The target is the IGFBP N-terminal domain of the human serine protease HTRA4. The site in question consists almost entirely of loops, with a small contribution from a strand.

Target sequence: TQPSCPAVCQPTRCPALPTCALGTTPVFDLCRCCRVCPAAEREVCGGAQGQPCAPGLQCLQPLRPGFPSTCGCP

The binder is a 123-residue nanobody that begins with no reliable placement on the target.

Starting sequence: QVQLQESGGGLVQPGGSLRLSCAASGFTFSKYQTYWVRQAPEKGLEWVSTINSGGSSKYYKDSVKGRFTVSRDNAKNTLYLQMNSLKPEDAAQYYCAKDDEDGRYGYFDSDSRGQGTQVTVSS

Structure prediction before any mutation:
Amino acid sequence: TQPSCPAVCQPTRCPALPTCALGTTPVFDLCRCCRVCPAAEREVCGGAQGQPCAPGLQCLQPLRPGFPSTCGCP
Amino acid sequence: QVQLQESGGGLVQPGGSLRLSCAASGFTFSKYQTYWVRQAPEKGLEWVSTINSGGSSKYYKDSVKGRFTVSRDNAKNTLYLQMNSLKPEDAAQYYCAKDDEDGRYGYFDSDSRGQGTQVTVSS
């Protein structure tokens, strides 16, 4: 399902950005509103939250219906 | 050898709570994303929740959001699922799982999981 993106981003309402995992930097979410730590290989992505993947990874559809998408190499 | 052992299931009344545990051994638990699934006769295999290796990212099936909390203790090699406000539709055999190397939930069968723990919700 596609995320529910706001018509106008309000960056001041973004959650505080935690320290991202070693070797990663914050990226924008799929709505391009807030910066978030990207998901690493094999971690969950997409969904209602619009979780992005780290550079070089794509948010891949699951092999089983009803399971979440995860980040991986195409 | 990889072992995952679920516990904490039982019989509860609607609205009750249970805390499931999953003891892991035979692999470096802290390096792997882990998840909970459940199986009930009418629904087949159903994903419930996933937590990343460090515990900072948690994901839930929509029908359990706000009622279930996944957590992990990497020092004790244990995955937890706190289940509150239980409903009859939550009744199932619950399994924990280690994510496979493909990271796409494609590898989940009896050879790579424990026996599960039964959650029963009486009316």
């Amino acid at each position: 399902t596609q995320p529910s993106c706001p018509a106008v981003c309000q960056p001041t309402r973004c959650p505080a950005l935690p320290t991202c995992a070693l070797g990663t930097t914050p990226v924008f979410d799929l709505c391009r509103c807030c910066r978030v730590c990207p998901a690493a290989e094999r971690e969950v992505c997409g969904g209602a939250q619009g979780q992005p993947c780290a550079p070089g990874l794509q948010c891949l559809q699951p092999l089983r219906p009803g399971f979440p998408s995860t980040c991986g190499c195409p | 050898q990889v072992q995952l052992q679920e516990s904490g299931g039982g019989l509860v009344q609607p609205g009750g709570s249970l805390r499931l545990s999953c003891a892991a051994s035979g692999f470096t638990f802290s390096k792997y994303q882990t998840y909970w699934v459940r199986q009930a006769p009418e629904k087949g295999l159903e994903w419930v929740s996933t937590i990343n290796s460090g515990g900072s990212s948690k994901y839930y099936k929509d029908s359990v959001k706000g009622r279930f909390t996944v957590s992990r203790d990497n020092a004790k090699n244990t995955l937890y699922l706190q289940m509150n406000s239980l409903k009859p539709e939550d009744a199932a055999q619950y399994y924990c799982a280690k994510d496979d190397e493909d990271g796409r939930y494609g590898y989940f069968d009896s050879d790579s999981r424990g026996q599960g723990t039964q959650v029963t919700v009486s009316s």

Nothing here is measured: the structures are computed, and every binding outcome is inferred from them. Residues are numbered sequentially along each chain, not by an antibody scheme. Each variant is made from, and compared with, the parent sequence, meaning the best design so far.

Q: Is the D100S variant predicted to retain less affinity than the parent sequence?

A: No, it retains about the same. Removing this negative charge from CDR3 leaves the binder without a convincing position, so there are no contacts to interpret.

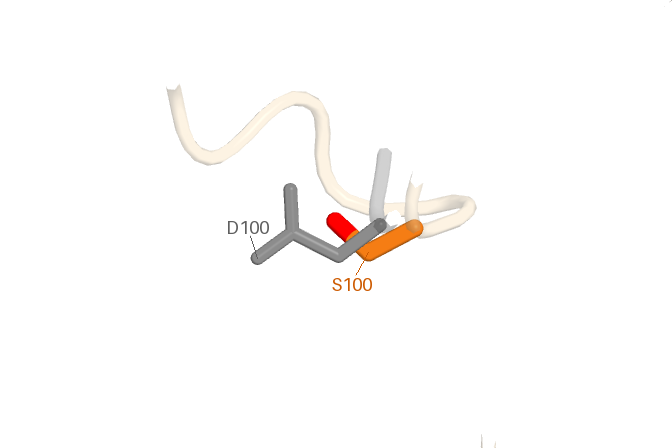
D100S, with the old side chain gray and the new one orange; target residues, blue in these close-ups, are too distant to appear here. Dashes in these pictures mark polar contacts in a single prediction; only those that persist from model to model count as bonds in the text.

Q: Is the D100S/G106D variant a stronger or weaker predicted binder than the parent sequence?

A: Neither, it is about on par. In effect the aspartate moves along CDR3, and the binder's placement remains uncertain.

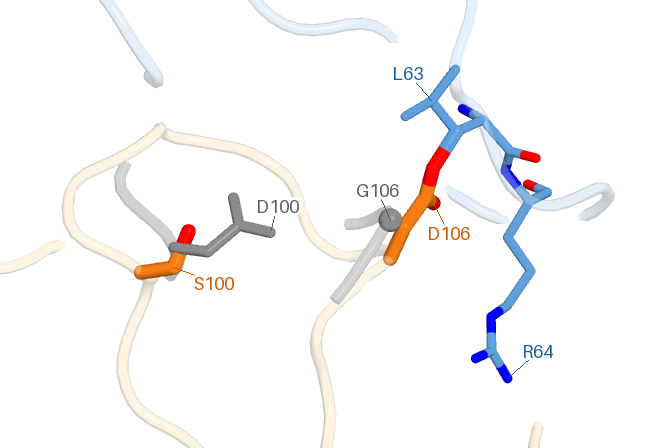
G106D and D100S, with target Leu63 and Arg64.

Q: What is the best estimate of whether R104P strengthens, weakens or preserves binding?

A: It strengthens binding slightly, by this estimate, and is carried forward. The binder now adopts a credible pose, with Pro104 of CDR3 against target Thr70. Shedding a positive charge may help near a surface that carries its own Arg42 and Arg64.

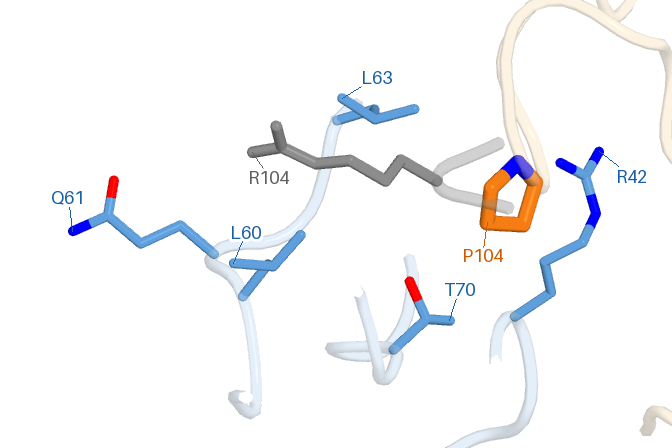
R104P, with target Arg42, Leu60, Gln61, Leu63 and Thr70.

Q: Does S53R with F108L weaken or strengthen predicted binding?

A: It strengthens it, and both mutations enter the parent sequence. In CDR2, Ser53 has no lasting contact, whereas Arg53 lies against target Glu43, forming a salt bridge and a hydrogen bond from its own backbone. It also hydrogen-bonds to the backbone of target Glu41, despite the nearby positive charge of Arg42.

In CDR3, Phe108 only grazes target Arg64, while Leu108 rests on Arg64 and Phe67. Binder Asp99 also meets target Arg42, and binder Tyr105 hydrogen-bonds to the backbone of target Pro68. This variant alone cannot divide the credit between the mutations.

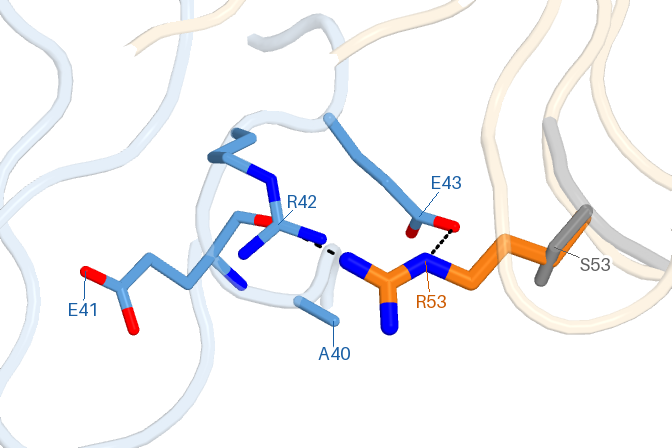
S53R beside target Ala40 through Glu43, with the old binder overlaid on the new pose.

Q: Is the D100E variant expected to retain less affinity than the parent sequence?

A: No, it keeps about the same. Both residues hydrogen-bond to target Arg42 through their backbone, which may be why side-chain length matters little. New contacts from binder Tyr59 and Asp62 to target Gln51 and Thr1, respectively, bring no evident benefit.

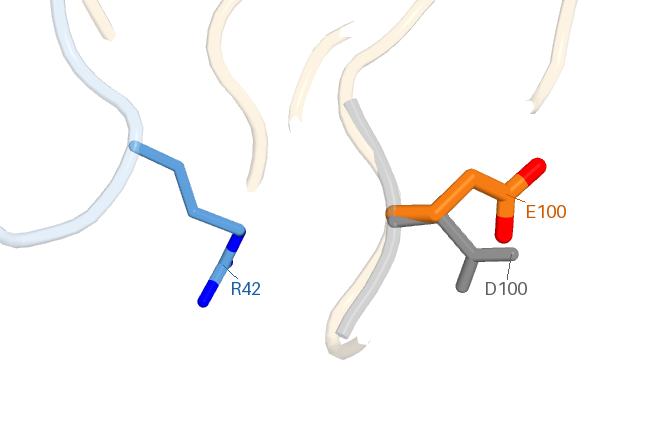
D100E, with target Arg42.

Q: Is the K31W variant modelled as a stronger or weaker binder than the parent sequence?

A: Neither, the two are roughly level. This CDR1 position makes no consistent target contact as lysine or tryptophan, so the large ring apparently has nothing to bury itself against.

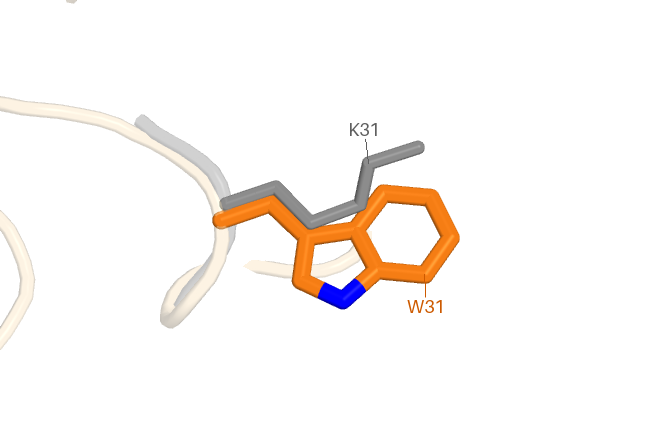
K31W, with no target residue near enough to show.

Q: By the best estimate, does G54Y strengthen, weaken or preserve binding?

A: It strengthens predicted binding and joins the parent sequence. Gly54 offers no stable contact, but Tyr54 reaches from CDR2 to target Pro18, Cys20 and Cys37 and hydrogen-bonds to the backbone of Ala21. Tyrosine seems suited to this patch, pairing a broad ring for nonpolar surface with a hydroxyl for exposed backbone. Elsewhere, binder Gln33 settles against target Val44, and binder Asp99 approaches the like charge of target Glu43.

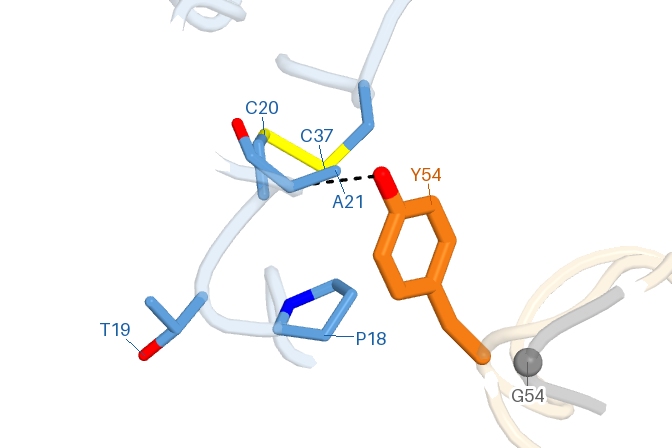
G54Y, with target Pro18, Thr19, Cys20, Ala21 and Cys37.

Q: Does Y105V with L108Q weaken or strengthen computed binding?

A: Neither; it is steady. Tyr105 lies against target Arg64, Phe67 and Thr70 and hydrogen-bonds with Arg64 and Pro68, whereas Val105 meets Glu41 and Arg42. Gln108 gives up leucine's packing on target Phe67 and only brushes Leu63 and Arg64.

The loop appears to compensate: binder Glu101 takes over Asp100's backbone bond to target Arg42, and binder Gly106 adds one to target Thr70.

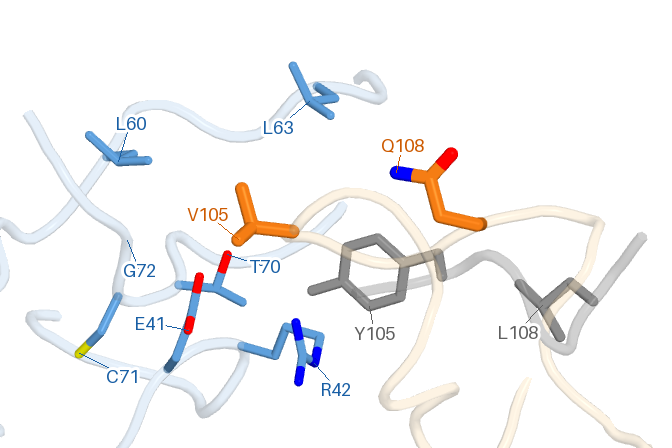
Y105V and L108Q near target Glu41, Arg42, Leu63 and Thr70, with the old binder overlaid on the new pose.

Q: Does the T50W/D100Y variant retain less predicted affinity than the parent sequence?

A: Yes, far less. Trp50 touches target Val44 as threonine does, but Tyr100 trades the backbone bond to target Arg42 for contact with Thr70. The pose shifts, and despite new CDR2 contacts, framework Val37 and Trp47 lose target Phe67. The added bulk may prevent the binder from seating, though neither mutation can be singled out.

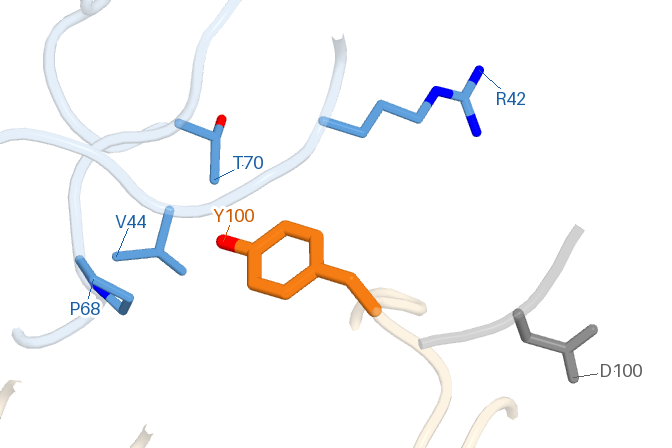
D100Y near target Arg42, Val44, Pro68 and Thr70, with the old binder overlaid on the new pose.

Q: Is the K58Y/L108I variant expected to bind more strongly or more weakly than the parent sequence?

A: More weakly. Binder position 58 keeps its backbone hydrogen bond to target Gln49. Ile108 loses leucine's contact with target Phe67 and scarcely reaches Arg64. Branching closer to the backbone may fit poorly here, but Gln108 loses the same contact in a variant that holds level, and K58Y could contribute.

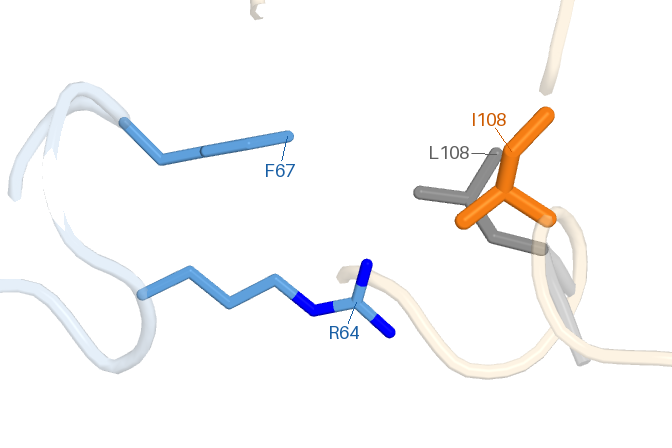
L108I, with target Arg64 and Phe67.

Q: What is the best estimate of whether R53S strengthens, weakens or preserves binding?

A: It weakens binding greatly, by this estimate. The salt bridge to target Glu43 dwindles to a glancing contact, and neighbouring binder Tyr54 loses its packing on target Pro18 and Cys20. This reversal isolates Arg53, suggesting that its charge pair both grips the target and helps position the tyrosine.

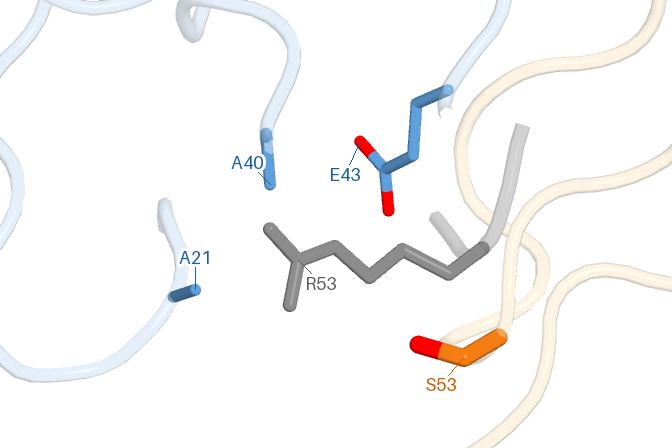
R53S, with target Ala21, Ala40 and Glu43.

Q: Does Y54I weaken or strengthen modelled binding?

A: It weakens it. Ile54 merely skims target Thr19, giving up tyrosine's contacts with Pro18, Cys20 and Cys37 and its hydrogen bond to Ala21. Hydrophobicity alone seems insufficient, since isoleucine lacks the reach, flat face and hydroxyl of tyrosine.

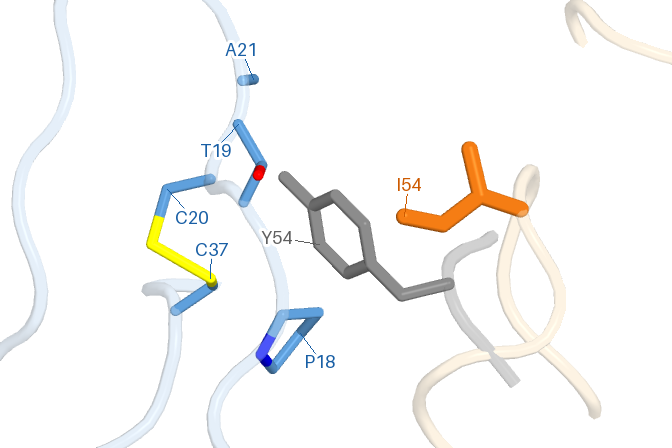
Y54I, with target Pro18 through Ala21 and Cys37.

Q: Is the P104Y variant predicted to retain less affinity than the parent sequence?

A: No, it retains about the same. Pro104 sits against target Arg42, Leu63 and Thr70, while Tyr104 covers Phe67, Pro68 and Thr70. Binder Leu108 loses target Phe67, and binder Tyr105 loses its bond to target Pro68, so gains and losses may cancel.

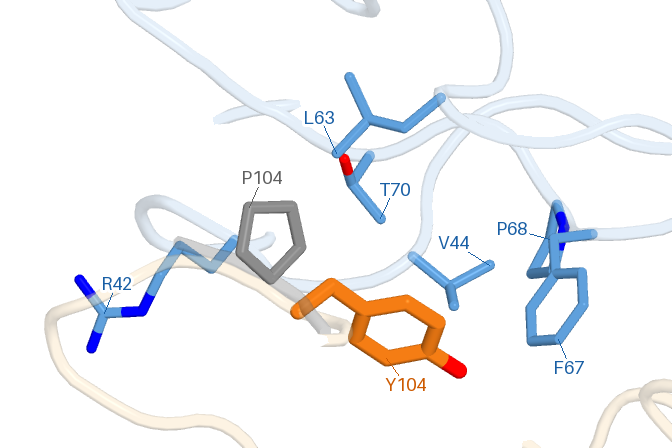
P104Y, with target Arg42, Leu63, Phe67, Pro68 and Thr70.

Q: Is the R53Y variant a stronger or weaker predicted binder than the parent sequence?

A: Much weaker. Tyr53 cannot form the salt bridge and makes only marginal contact with target Ala21 and Glu43. Binder Tyr54 also loses target Cys20 and its bond to Ala21. With both a small and a large neutral residue faring poorly, position 53 probably depends on arginine's charge more than its bulk.

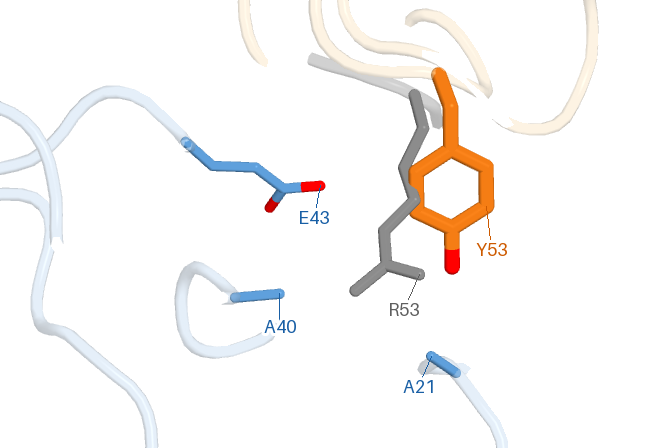
R53Y, with target Ala21, Ala40 and Glu43.

Q: By the best estimate, does Q33K with K58L strengthen, weaken or preserve binding?

A: It sharply weakens predicted binding, and the binder no longer has a dependable pose. In the parent sequence, Gln33 of CDR1 hydrogen-bonds to the backbones of target Arg42 and Val44 and rests against Glu43 and Val44. Binder Lys58 bonds through its backbone to target Gln49.

Lysine cannot both donate and accept hydrogen bonds as glutamine's amide does, which makes Q33K a plausible cause. However, both variants that replace Lys58 fare worse, so K58L remains a suspect too.

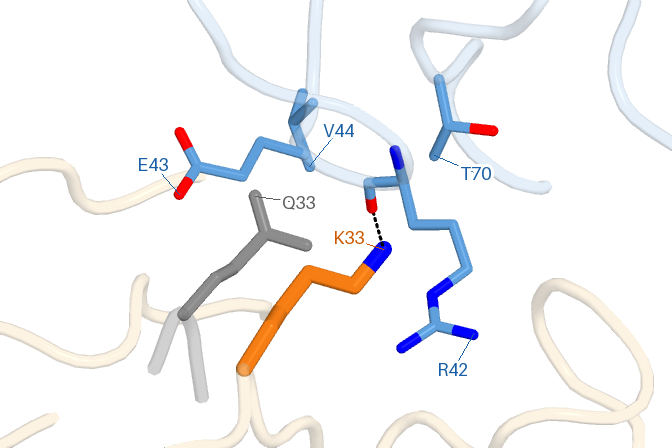
Q33K, with target Arg42, Glu43, Val44 and Thr70.

Q: Does D100G weaken or strengthen predicted binding?

A: Neither; it holds steady. Gly100 loses the backbone hydrogen bond to target Arg42 and keeps only a faint contact there. Neither that bond nor the acidic side chain appears essential.

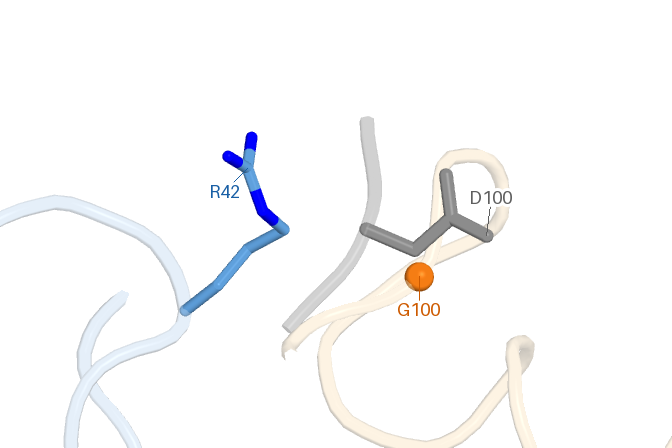
D100G, with target Arg42.

Q: Does the G103D/P104G variant retain less computed affinity than the parent sequence?

A: No, it keeps about the same. Binder position 103 just brushes target Arg42 either way. Gly104 gives up proline's packing on target Arg42, Leu63 and Thr70, while binder Glu101 gains a backbone bond to Arg42. Proline's ring therefore seems dispensable, at least alongside Asp103.

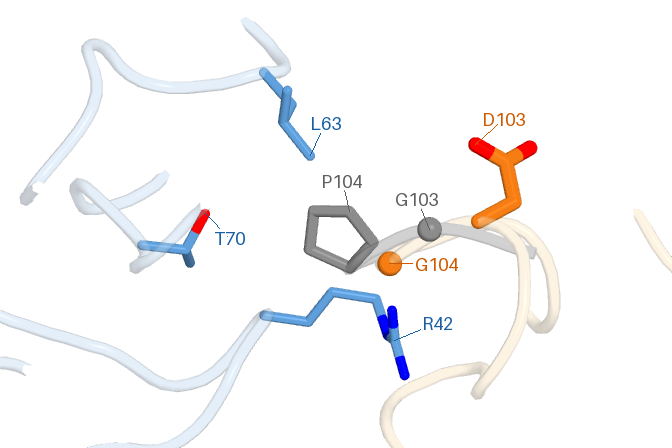
P104G and G103D, with target Arg42, Leu63 and Thr70.

Q: Is the P104R/S110H variant modelled as a stronger or weaker binder than the parent sequence?

A: Weaker. Arg104 loses proline's contacts with target Arg42 and Thr70, but stays against Leu63 and hydrogen-bonds to the backbones of Gln61 and Leu63. Binder position 110 has no lasting contact before or after. These contacts do not readily explain the decline. An unfavorable positive charge at 104 would fit the slight gain from R104P, although S110H is not ruled out.

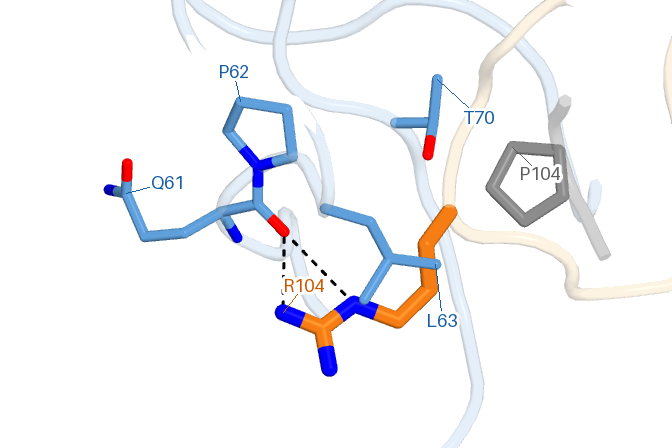
P104R near target Gln61, Pro62, Leu63 and Thr70, with the old binder overlaid on the new pose.

Q: What is the best estimate of whether Y54K with P104Q strengthens, weakens or preserves binding?

A: It weakens binding severely, by this estimate. Lys54 keeps none of tyrosine's contacts, and Gln104 retains only target Leu63. The pose shifts, breaking binder Arg53's salt bridge to target Glu43 and binder Gln33's hold on target Val44. A charged lysine probably suits the nonpolar patch poorly, but its effect cannot be separated from that of P104Q.

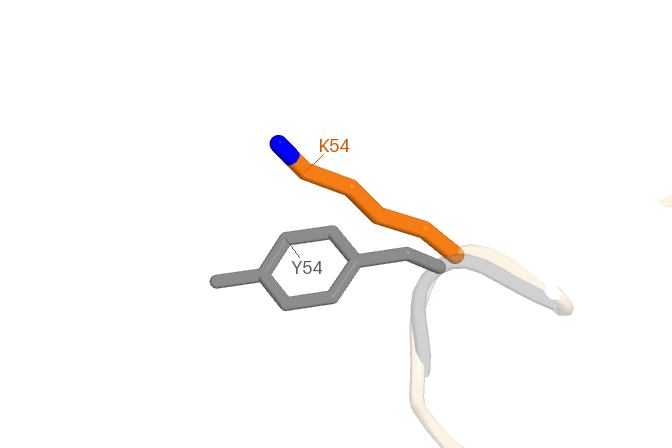
Y54K, with the old binder overlaid on the new pose and no target residue near enough to show.

The best design overall carries S53R, G54Y, R104P and F108L. It is predicted to bind far better than the starting nanobody, with moderate confidence in the modelled interface.

Final sequence: QVQLQESGGGLVQPGGSLRLSCAASGFTFSKYQTYWVRQAPEKGLEWVSTINRYGSSKYYKDSVKGRFTVSRDNAKNTLYLQMNSLKPEDAAQYYCAKDDEDGPYGYLDSDSRGQGTQVTVSS

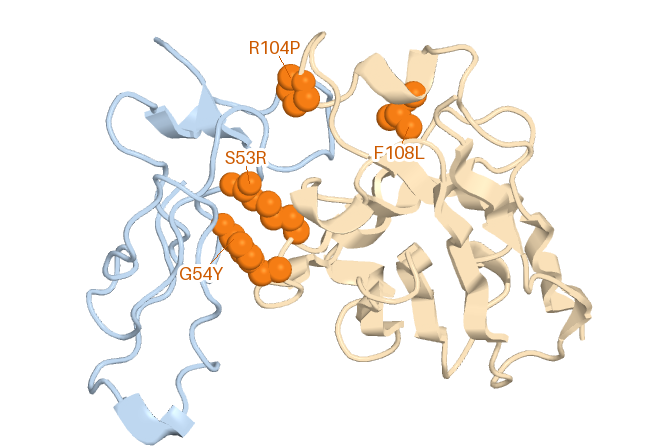
The final complex, with the target pale blue, the binder pale orange and the side chains that differ from the start as orange spheres.

For this target, the predictions most clearly favor two adjacent CDR2 residues: a long, positive side chain at 53 to pair with target Glu43, and an aromatic, hydrogen-bonding one at 54 to cover target Pro18, Cys20 and Cys37. Around them, binder Gln33 bonds to the target backbone, while binder Thr50 and Tyr59 lie against target Val44. Nonpolar surfaces from binder Val37, Trp47, Tyr105 and Leu108 gather around target Phe67, and binder Asp109 forms a salt bridge with target Arg64. These supporting roles rest mainly on modelled contacts, since none is tested by a single mutation.

CDR3 appears more forgiving, accepting aspartate, glutamate or glycine at 100 and proline or tyrosine at 104. The predictions favor avoiding serine or tyrosine at 53, isoleucine and probably lysine at 54, arginine at 104, and large aromatics at 50 and 100 together. They also favor keeping Gln33 and Lys58, though that evidence comes only from paired mutations.